Biochemist: The target is Bridging integrator 3 from Sauria, possibly just one domain of it: FKNPHRFSGVFPSLNMAVKRREQVLQDYKRLQSKVEKYEEKEKTGPILTKLHQAREELRPVKDDFEAKNKQLLEEMPKFYSSRTDYFKPSFESLIRAQ

The starting binder is a nanobody: QVQLQESGGGLVQAGGSLRLSCAASGRITNNYVMGWFRQAPGTEREFVAAINLGKGKTYYADSVKGRFTISIDKAKNTVYLQMNSLKPEDTAVYYCAAIPTKLSDGGYDYWGQGTQVTVSS

Co-folded model of the target and the binder:
Amino acid sequence: FKNPHRFSGVFPSLNMAVKRREQVLQDYKRLQSKVEKYEEKEKTGPILTKLHQAREELRPVKDDFEAKNKQLLEEMPKFYSSRTDYFKPSFESLIRAQ
Amino acid sequence: QVQLQESGGGLVQAGGSLRLSCAASGRITNNYVMGWFRQAPGTEREFVAAINLGKGKTYYADSVKGRFTISIDKAKNTVYLQMNSLKPEDTAVYYCAAIPTKLSDGGYDYWGQGTQVTVSS
């Protein structure tokens, strides 16, 4: 391949983004379960306080997951298109030899 | 979307009374609990009283039981807190809240901006 460093840089960056998304998803699921636990209880004063606190903890983690997920979905098509461009000259050379 | 506006705060002598109002400017469904929290300087916000709009059940902090009464006028979309036998330790900013019993898509607790209650000795 003509630009190995360019491919190498793209692959590690994508893998890091997938890993970061997965880490946030685990926190999101945990905090969502915490919120659901309090939502199942009678809404006494102490439960309302804990529910509010749990929802406030969940909100930034949910927003972070949604942002990372959106970013990953937007970058995957660009990554595929970039790889196609890298291989295009080699593919054309192969066709001419035939 | 829900907006909450508190009113009725002010300065009152110990032993006196105030009535706080919280007008909601959006649809509040029966799957909400509406209530009052308060915060004095240098302390965390604490629960005061709540009413479950679906069941009508009320809840009170131990420190206000027998002195405060929460009620709702559904026609006016307004929750009230009647505060009797006020003490200097009731001095705080009082916040109205609308808290859904379960999160929906976008799931939000709504809060007003607060109204000051000051109880002098």

How does it sit?

Structural biologist: It covers two helical stretches and the loop between them. Numbering each chain sequentially, without an antibody scheme, CDR2 meets target loop residues Glu42 to Thr44, while CDR3 reaches target Glu39, His52 and Arg55. Binder Val33, Phe47 and Ile99 gather around target Leu48. All structures and outcomes here are computed predictions, untested by experiment.

Biochemist: Call the best design so far the parent. Binder Tyr59 hydrogen-bonds to target Glu42 and lies against Glu42, Lys43 and Thr44. Does Tyr59 to Phe help or hurt?

Structural biologist: It hurts predicted binding. No reliable pose emerges, but losing the hydroxyl probably costs the bond to Glu42.

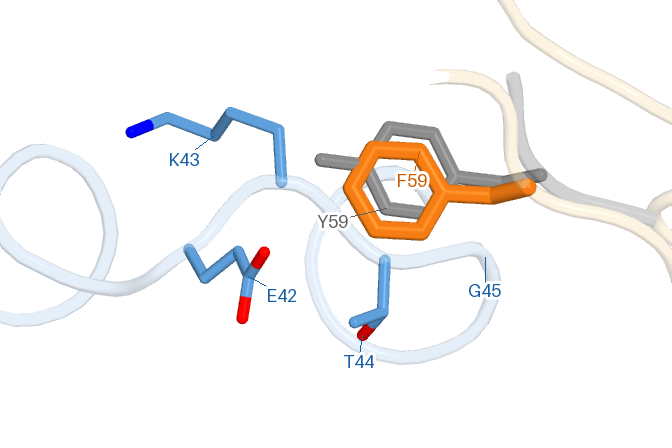
Binder Tyr59 to Phe, with the old side chain gray, the new one orange, and target Glu42, Lys43, Thr44 and Gly45 blue. These views use one predicted model apiece and draw its polar contacts as dashes; the discussion ignores those that don't recur across predictions.

Biochemist: Binder Ile99, in CDR3, touches target Leu48. Does the Ile99 to Phe variant enhance binding?

Structural biologist: Yes, predicted binding improves, and this becomes the parent. The ring keeps Leu48 and adds target His52, while binder Tyr108 gains contact with target Arg59. A broader hydrophobic side chain seems to cover this helix better.

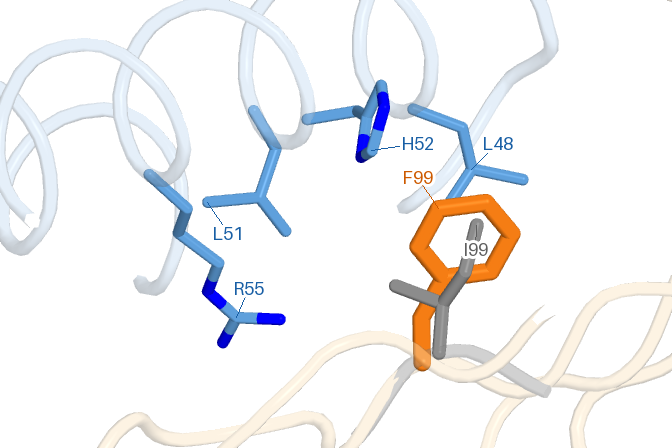
Binder Ile99 to Phe beside target Leu48, Leu51, His52 and Arg55.

Biochemist: In CDR1, Val33 rests against target Lys43 and Leu48. Imagine the parent with only Val33 to Tyr. How would affinity compare?

Structural biologist: It is predicted to be lower. Tyr33 keeps only Leu48, and the pose shifts. Framework Phe37 and Phe47 gain contacts, but binder Tyr59 loses target Glu42 and binder Phe99 loses Leu48. The ring is probably too bulky here.

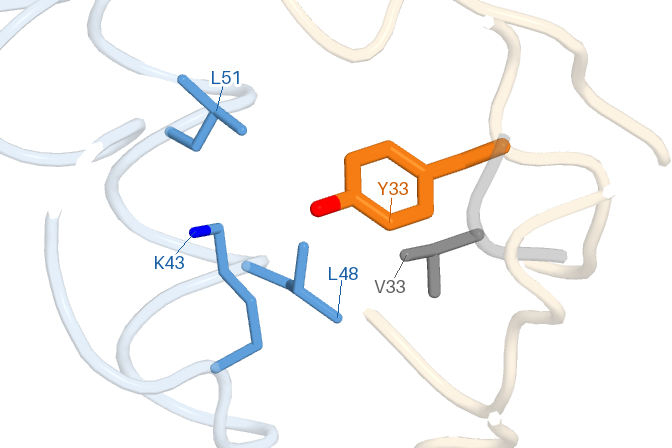
Binder Val33 to Tyr beside target Lys43, Leu48 and Leu51.

Biochemist: Pro100 in CDR3 makes a backbone hydrogen bond with target Arg55. Is Pro100 to Tyr a stronger binder, a weaker one, or no different?

Structural biologist: A much weaker one in the prediction, with no dependable pose. Proline's rigidity may hold the loop in shape for that bond.

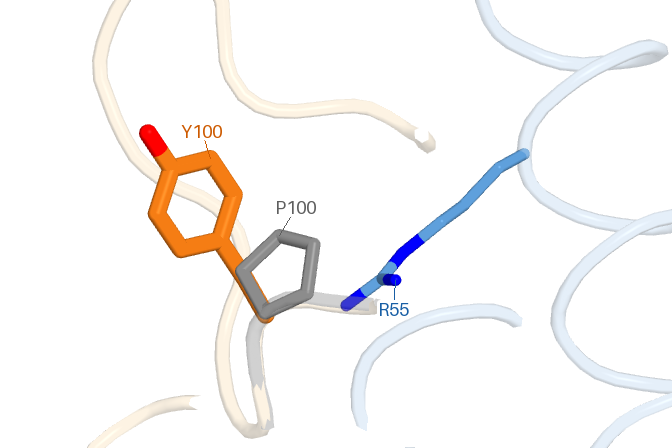
Binder Pro100 to Tyr beside target Arg55.

Biochemist: Binder Thr101 grazes target Glu39, Lys43 and Arg55. Binder Leu103 contacts target Val35 and Arg55, with a backbone hydrogen bond to Glu39. Is binding up, down or flat after Thr101 to Asn plus Leu103 to Arg?

Structural biologist: Predicted binding is sharply down. There is no trustworthy pose to explain it, and this pair alone cannot tell us which replacement is responsible.

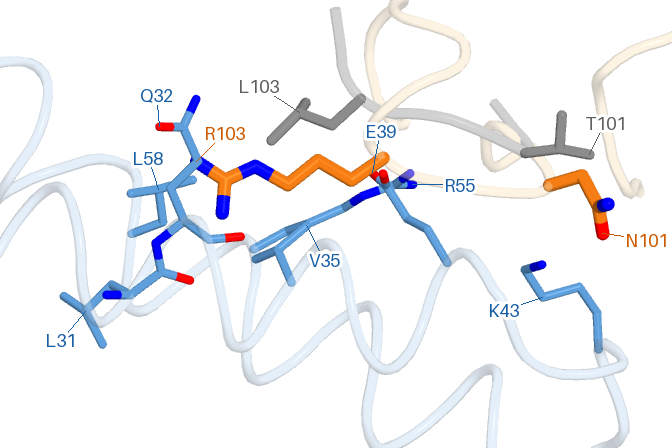
Binder Thr101 to Asn and Leu103 to Arg, laid onto the parent's pose near target Val35, Glu39, Lys43 and Arg55.

Biochemist: Binder Phe99 lies against target Leu48 and His52. Does Phe99 to Ser help or hurt?

Structural biologist: It hurts modelled binding badly, and the placement becomes uncertain. Small, polar serine presumably leaves that patch uncovered.

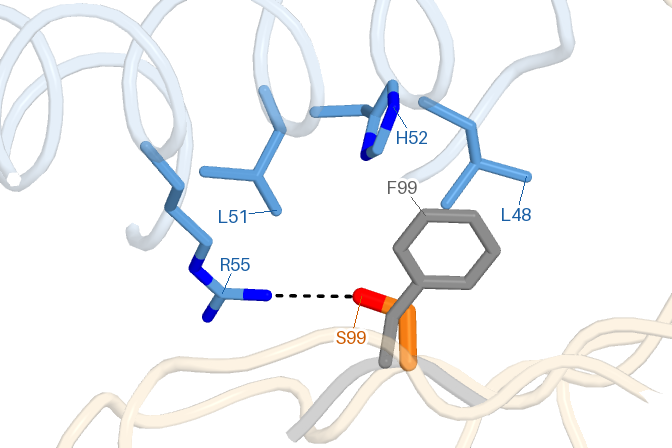
Binder Phe99 to Ser beside target Leu48, Leu51, His52 and Arg55.

Biochemist: Ala50 in CDR2 only brushes target Leu48. Does Ala50 to Phe enhance binding?

Structural biologist: No, it greatly reduces predicted binding, leaving no convincing pose. A light contact need not mean spare room, and the ring may crowd the residues around Leu48.

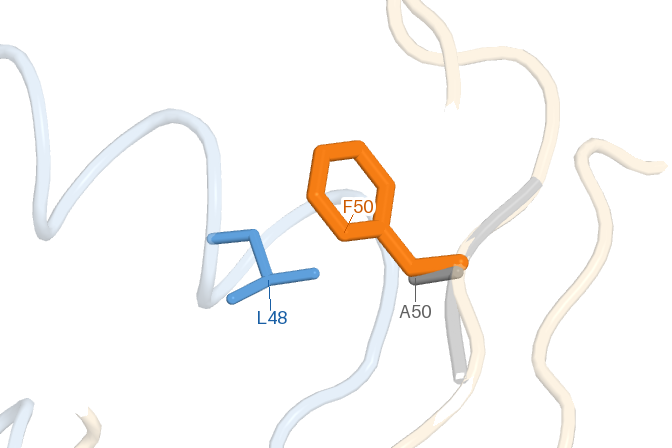
Binder Ala50 to Phe beside target Leu48.

Biochemist: Binder Val33 and Phe99 share target Leu48 and touch target Lys43 and His52, respectively. Imagine Val33 to Tyr together with Phe99 to Glu. How would affinity compare?

Structural biologist: Expected affinity is far below the parent's, with the pose unresolved. Tyr33 alone does less harm, so glutamate probably adds to the damage by bringing charge against a leucine.

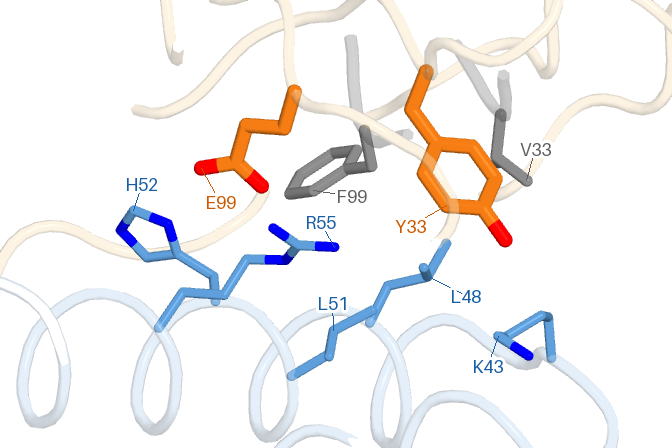
Binder Val33 to Tyr and Phe99 to Glu beside target Lys43, Leu48 and His52.

Biochemist: Lys57 in CDR2 forms a salt bridge with target Glu42. Where does Lys57 to Arg belong: stronger, weaker or no change?

Structural biologist: Essentially no predicted change, so the parent keeps lysine. Arginine preserves the bridge and adds some packing against Glu42, suggesting that either positive side chain serves.

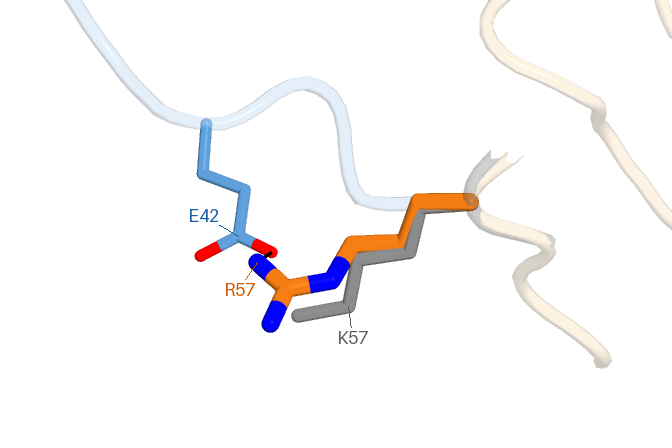
Binder Lys57 to Arg beside target Glu42.

Biochemist: Take binder Pro100 again, with its backbone bond to target Arg55. Up, down or flat after Pro100 to Met?

Structural biologist: Computed binding is down. Methionine only skims Arg55. Binder Trp111 gains a hydrogen bond to target His52, but binder Leu103 loses its bond to target Glu39, and binder Tyr108 leaves target Arg59. These scattered losses fit the idea that proline organizes CDR3.

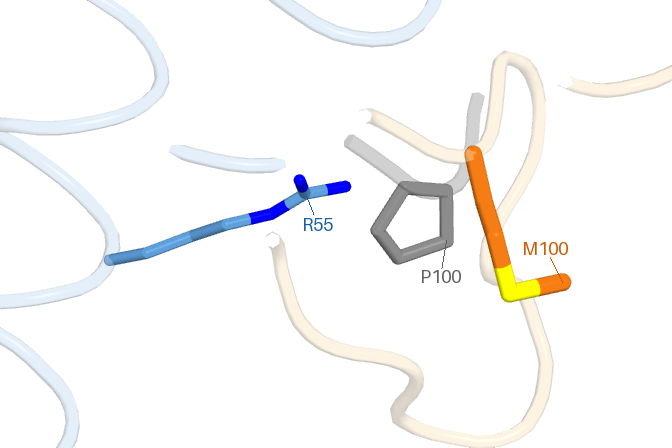
Binder Pro100 to Met beside target Arg55.

Biochemist: Does binder Phe99 to Arg, replacing the ring against target Leu48 and His52, help or hurt?

Structural biologist: It hurts predicted binding severely, and no clear pose remains. Arginine has length, but its charge probably suits neither Leu48 nor nearby target Arg55.

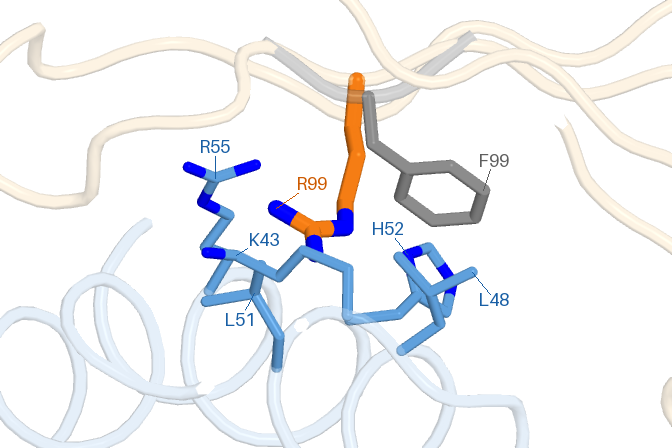
Binder Phe99 to Arg, laid onto the parent's pose near target Leu48, His52 and Arg55.

Biochemist: Back to binder Val33, against target Lys43 and Leu48. Does Val33 to Phe enhance binding?

Structural biologist: No, modelled binding falls steeply, without a reliable pose. Both aromatic replacements lose here, which points to bulk more than to tyrosine's hydroxyl.

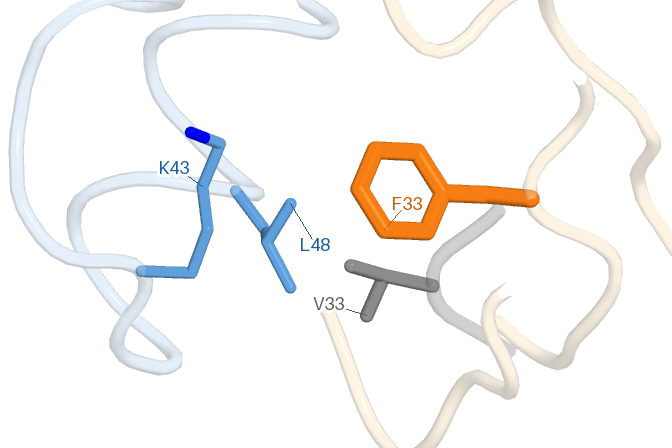
Binder Val33 to Phe beside target Lys43 and Leu48.

Biochemist: Imagine only binder Phe99 to Asp, at the contact with target Leu48 and His52. How would affinity compare?

Structural biologist: Predicted affinity is far lower, and the binder cannot be placed with confidence. With serine and both signs of charge faring poorly, this position seems to need hydrophobic surface.

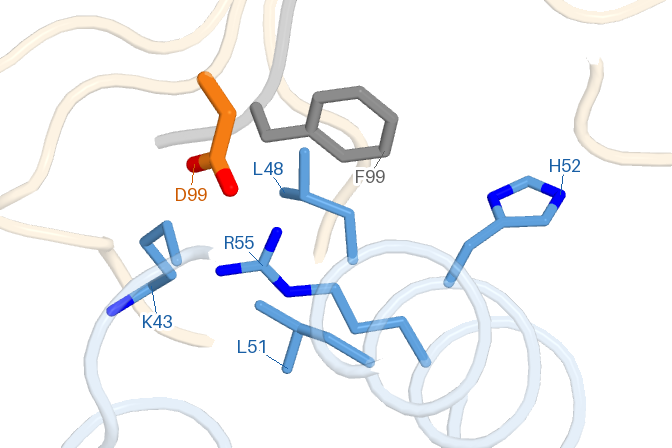
Binder Phe99 to Asp beside target Leu48, Leu51 and His52.

Biochemist: Binder Leu103 touches target Val35 and Arg55 and has that backbone bond to Glu39. Sort Leu103 to Arg alone: stronger, weaker or no change?

Structural biologist: Weaker, by prediction. Arginine instead contacts target Gln32 and Glu36, forming a salt bridge with the latter that apparently fails to repay the lost contacts. The earlier pair fares worse still, suggesting that binder Asn101 adds a cost there.

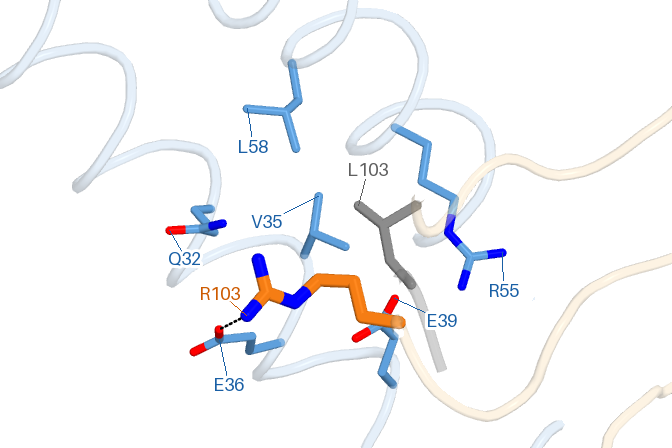
Binder Leu103 to Arg beside target Gln32, Val35, Glu36, Glu39 and Arg55.

Biochemist: Lys102 in CDR3 leans on target Glu39. Up, down or flat after Lys102 to Arg?

Structural biologist: Predicted binding is up, and Arg102 joins Phe99 in the parent. It touches the same Glu39, so the contacts do not explain the gain. Its broader charged group might suit the acidic surroundings.

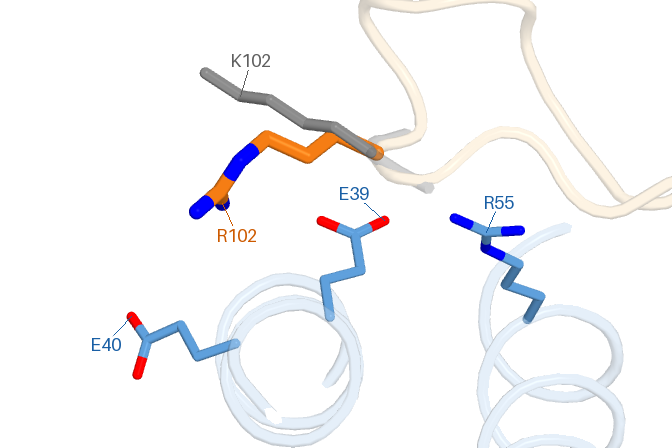
Binder Lys102 to Arg beside target Glu39, Glu40 and Arg55.

Biochemist: Binder Tyr59 hydrogen-bonds to target Glu42 and lies along that loop. Asp109 in CDR3 hydrogen-bonds to target His52 and forms a salt bridge with target Arg55. Does Tyr59 to His plus Asp109 to Gln help or hurt?

Structural biologist: It helps predicted binding, and both are kept. His59 retains the Glu42 bond and contact with target Thr44, but no longer lies against Lys43. Gln109 gives up the salt bridge, hydrogen-bonds to target His52 and Glu56, and rests against His52 and Arg55.

Elsewhere, binder Phe47 gains contact with target Leu48 and binder Phe99 with target Leu51, while binder Lys57 trades its Glu42 bridge for packing. Histidine can supply a hydrogen bond that phenylalanine cannot, and neutral glutamine may suit Glu56 better than aspartate does, but neither replacement can be credited alone.

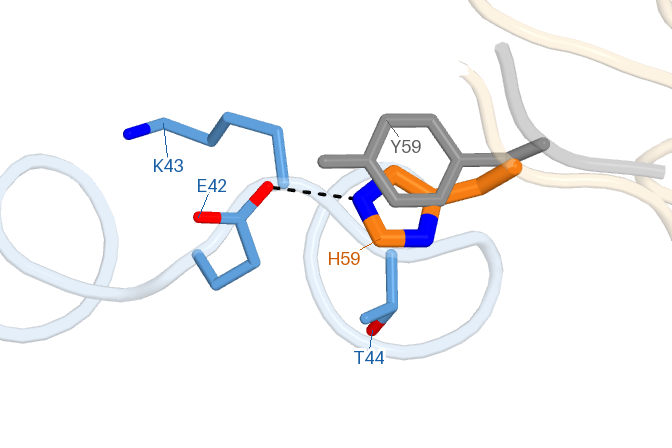
Binder Tyr59 to His beside target Glu42, Lys43 and Thr44.

Biochemist: Which design is best overall?

Structural biologist: The one carrying Tyr59 to His, Ile99 to Phe, Lys102 to Arg and Asp109 to Gln: QVQLQESGGGLVQAGGSLRLSCAASGRITNNYVMGWFRQAPGTEREFVAAINLGKGKTHYADSVKGRFTISIDKAKNTVYLQMNSLKPEDTAVYYCAAFPTRLSDGGYQYWGQGTQVTVSS

It is predicted to bind far better than the starting design, with a confidently modelled interface.

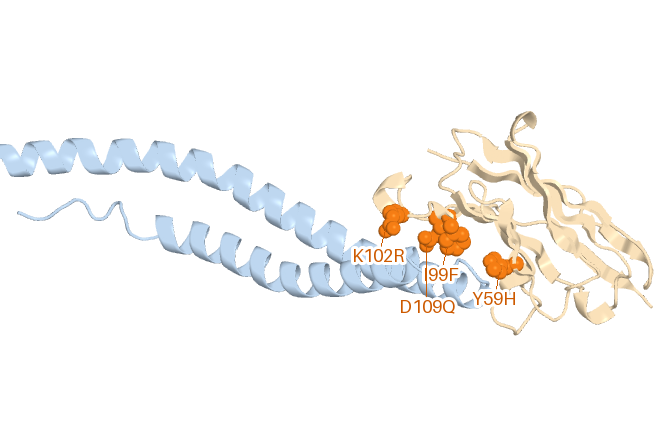
The whole final complex, with the target pale blue, the binder pale orange and side chains that differ from the start as orange spheres.

Biochemist: What does this target want from a binder?

Structural biologist: The predictions favor a hydrophobic center on target Leu48, Leu51 and His52, covered by binder Phe99, with small Val33 and Ala50 alongside. In CDR3 they favor rigid Pro100 and retained Thr101 by target Arg55, hydrophobic Leu103 against target Val35, and Arg102 by target Glu39. They also favor hydrogen-bonding side chains at binder positions 59 and 109, with histidine and glutamine the best pair tried, while lysine or arginine serves at binder position 57.

They argue against aromatic bulk at binder positions 33 and 50, small polar or charged residues at 99, replacing the proline, and trading the leucine's packing for a salt bridge.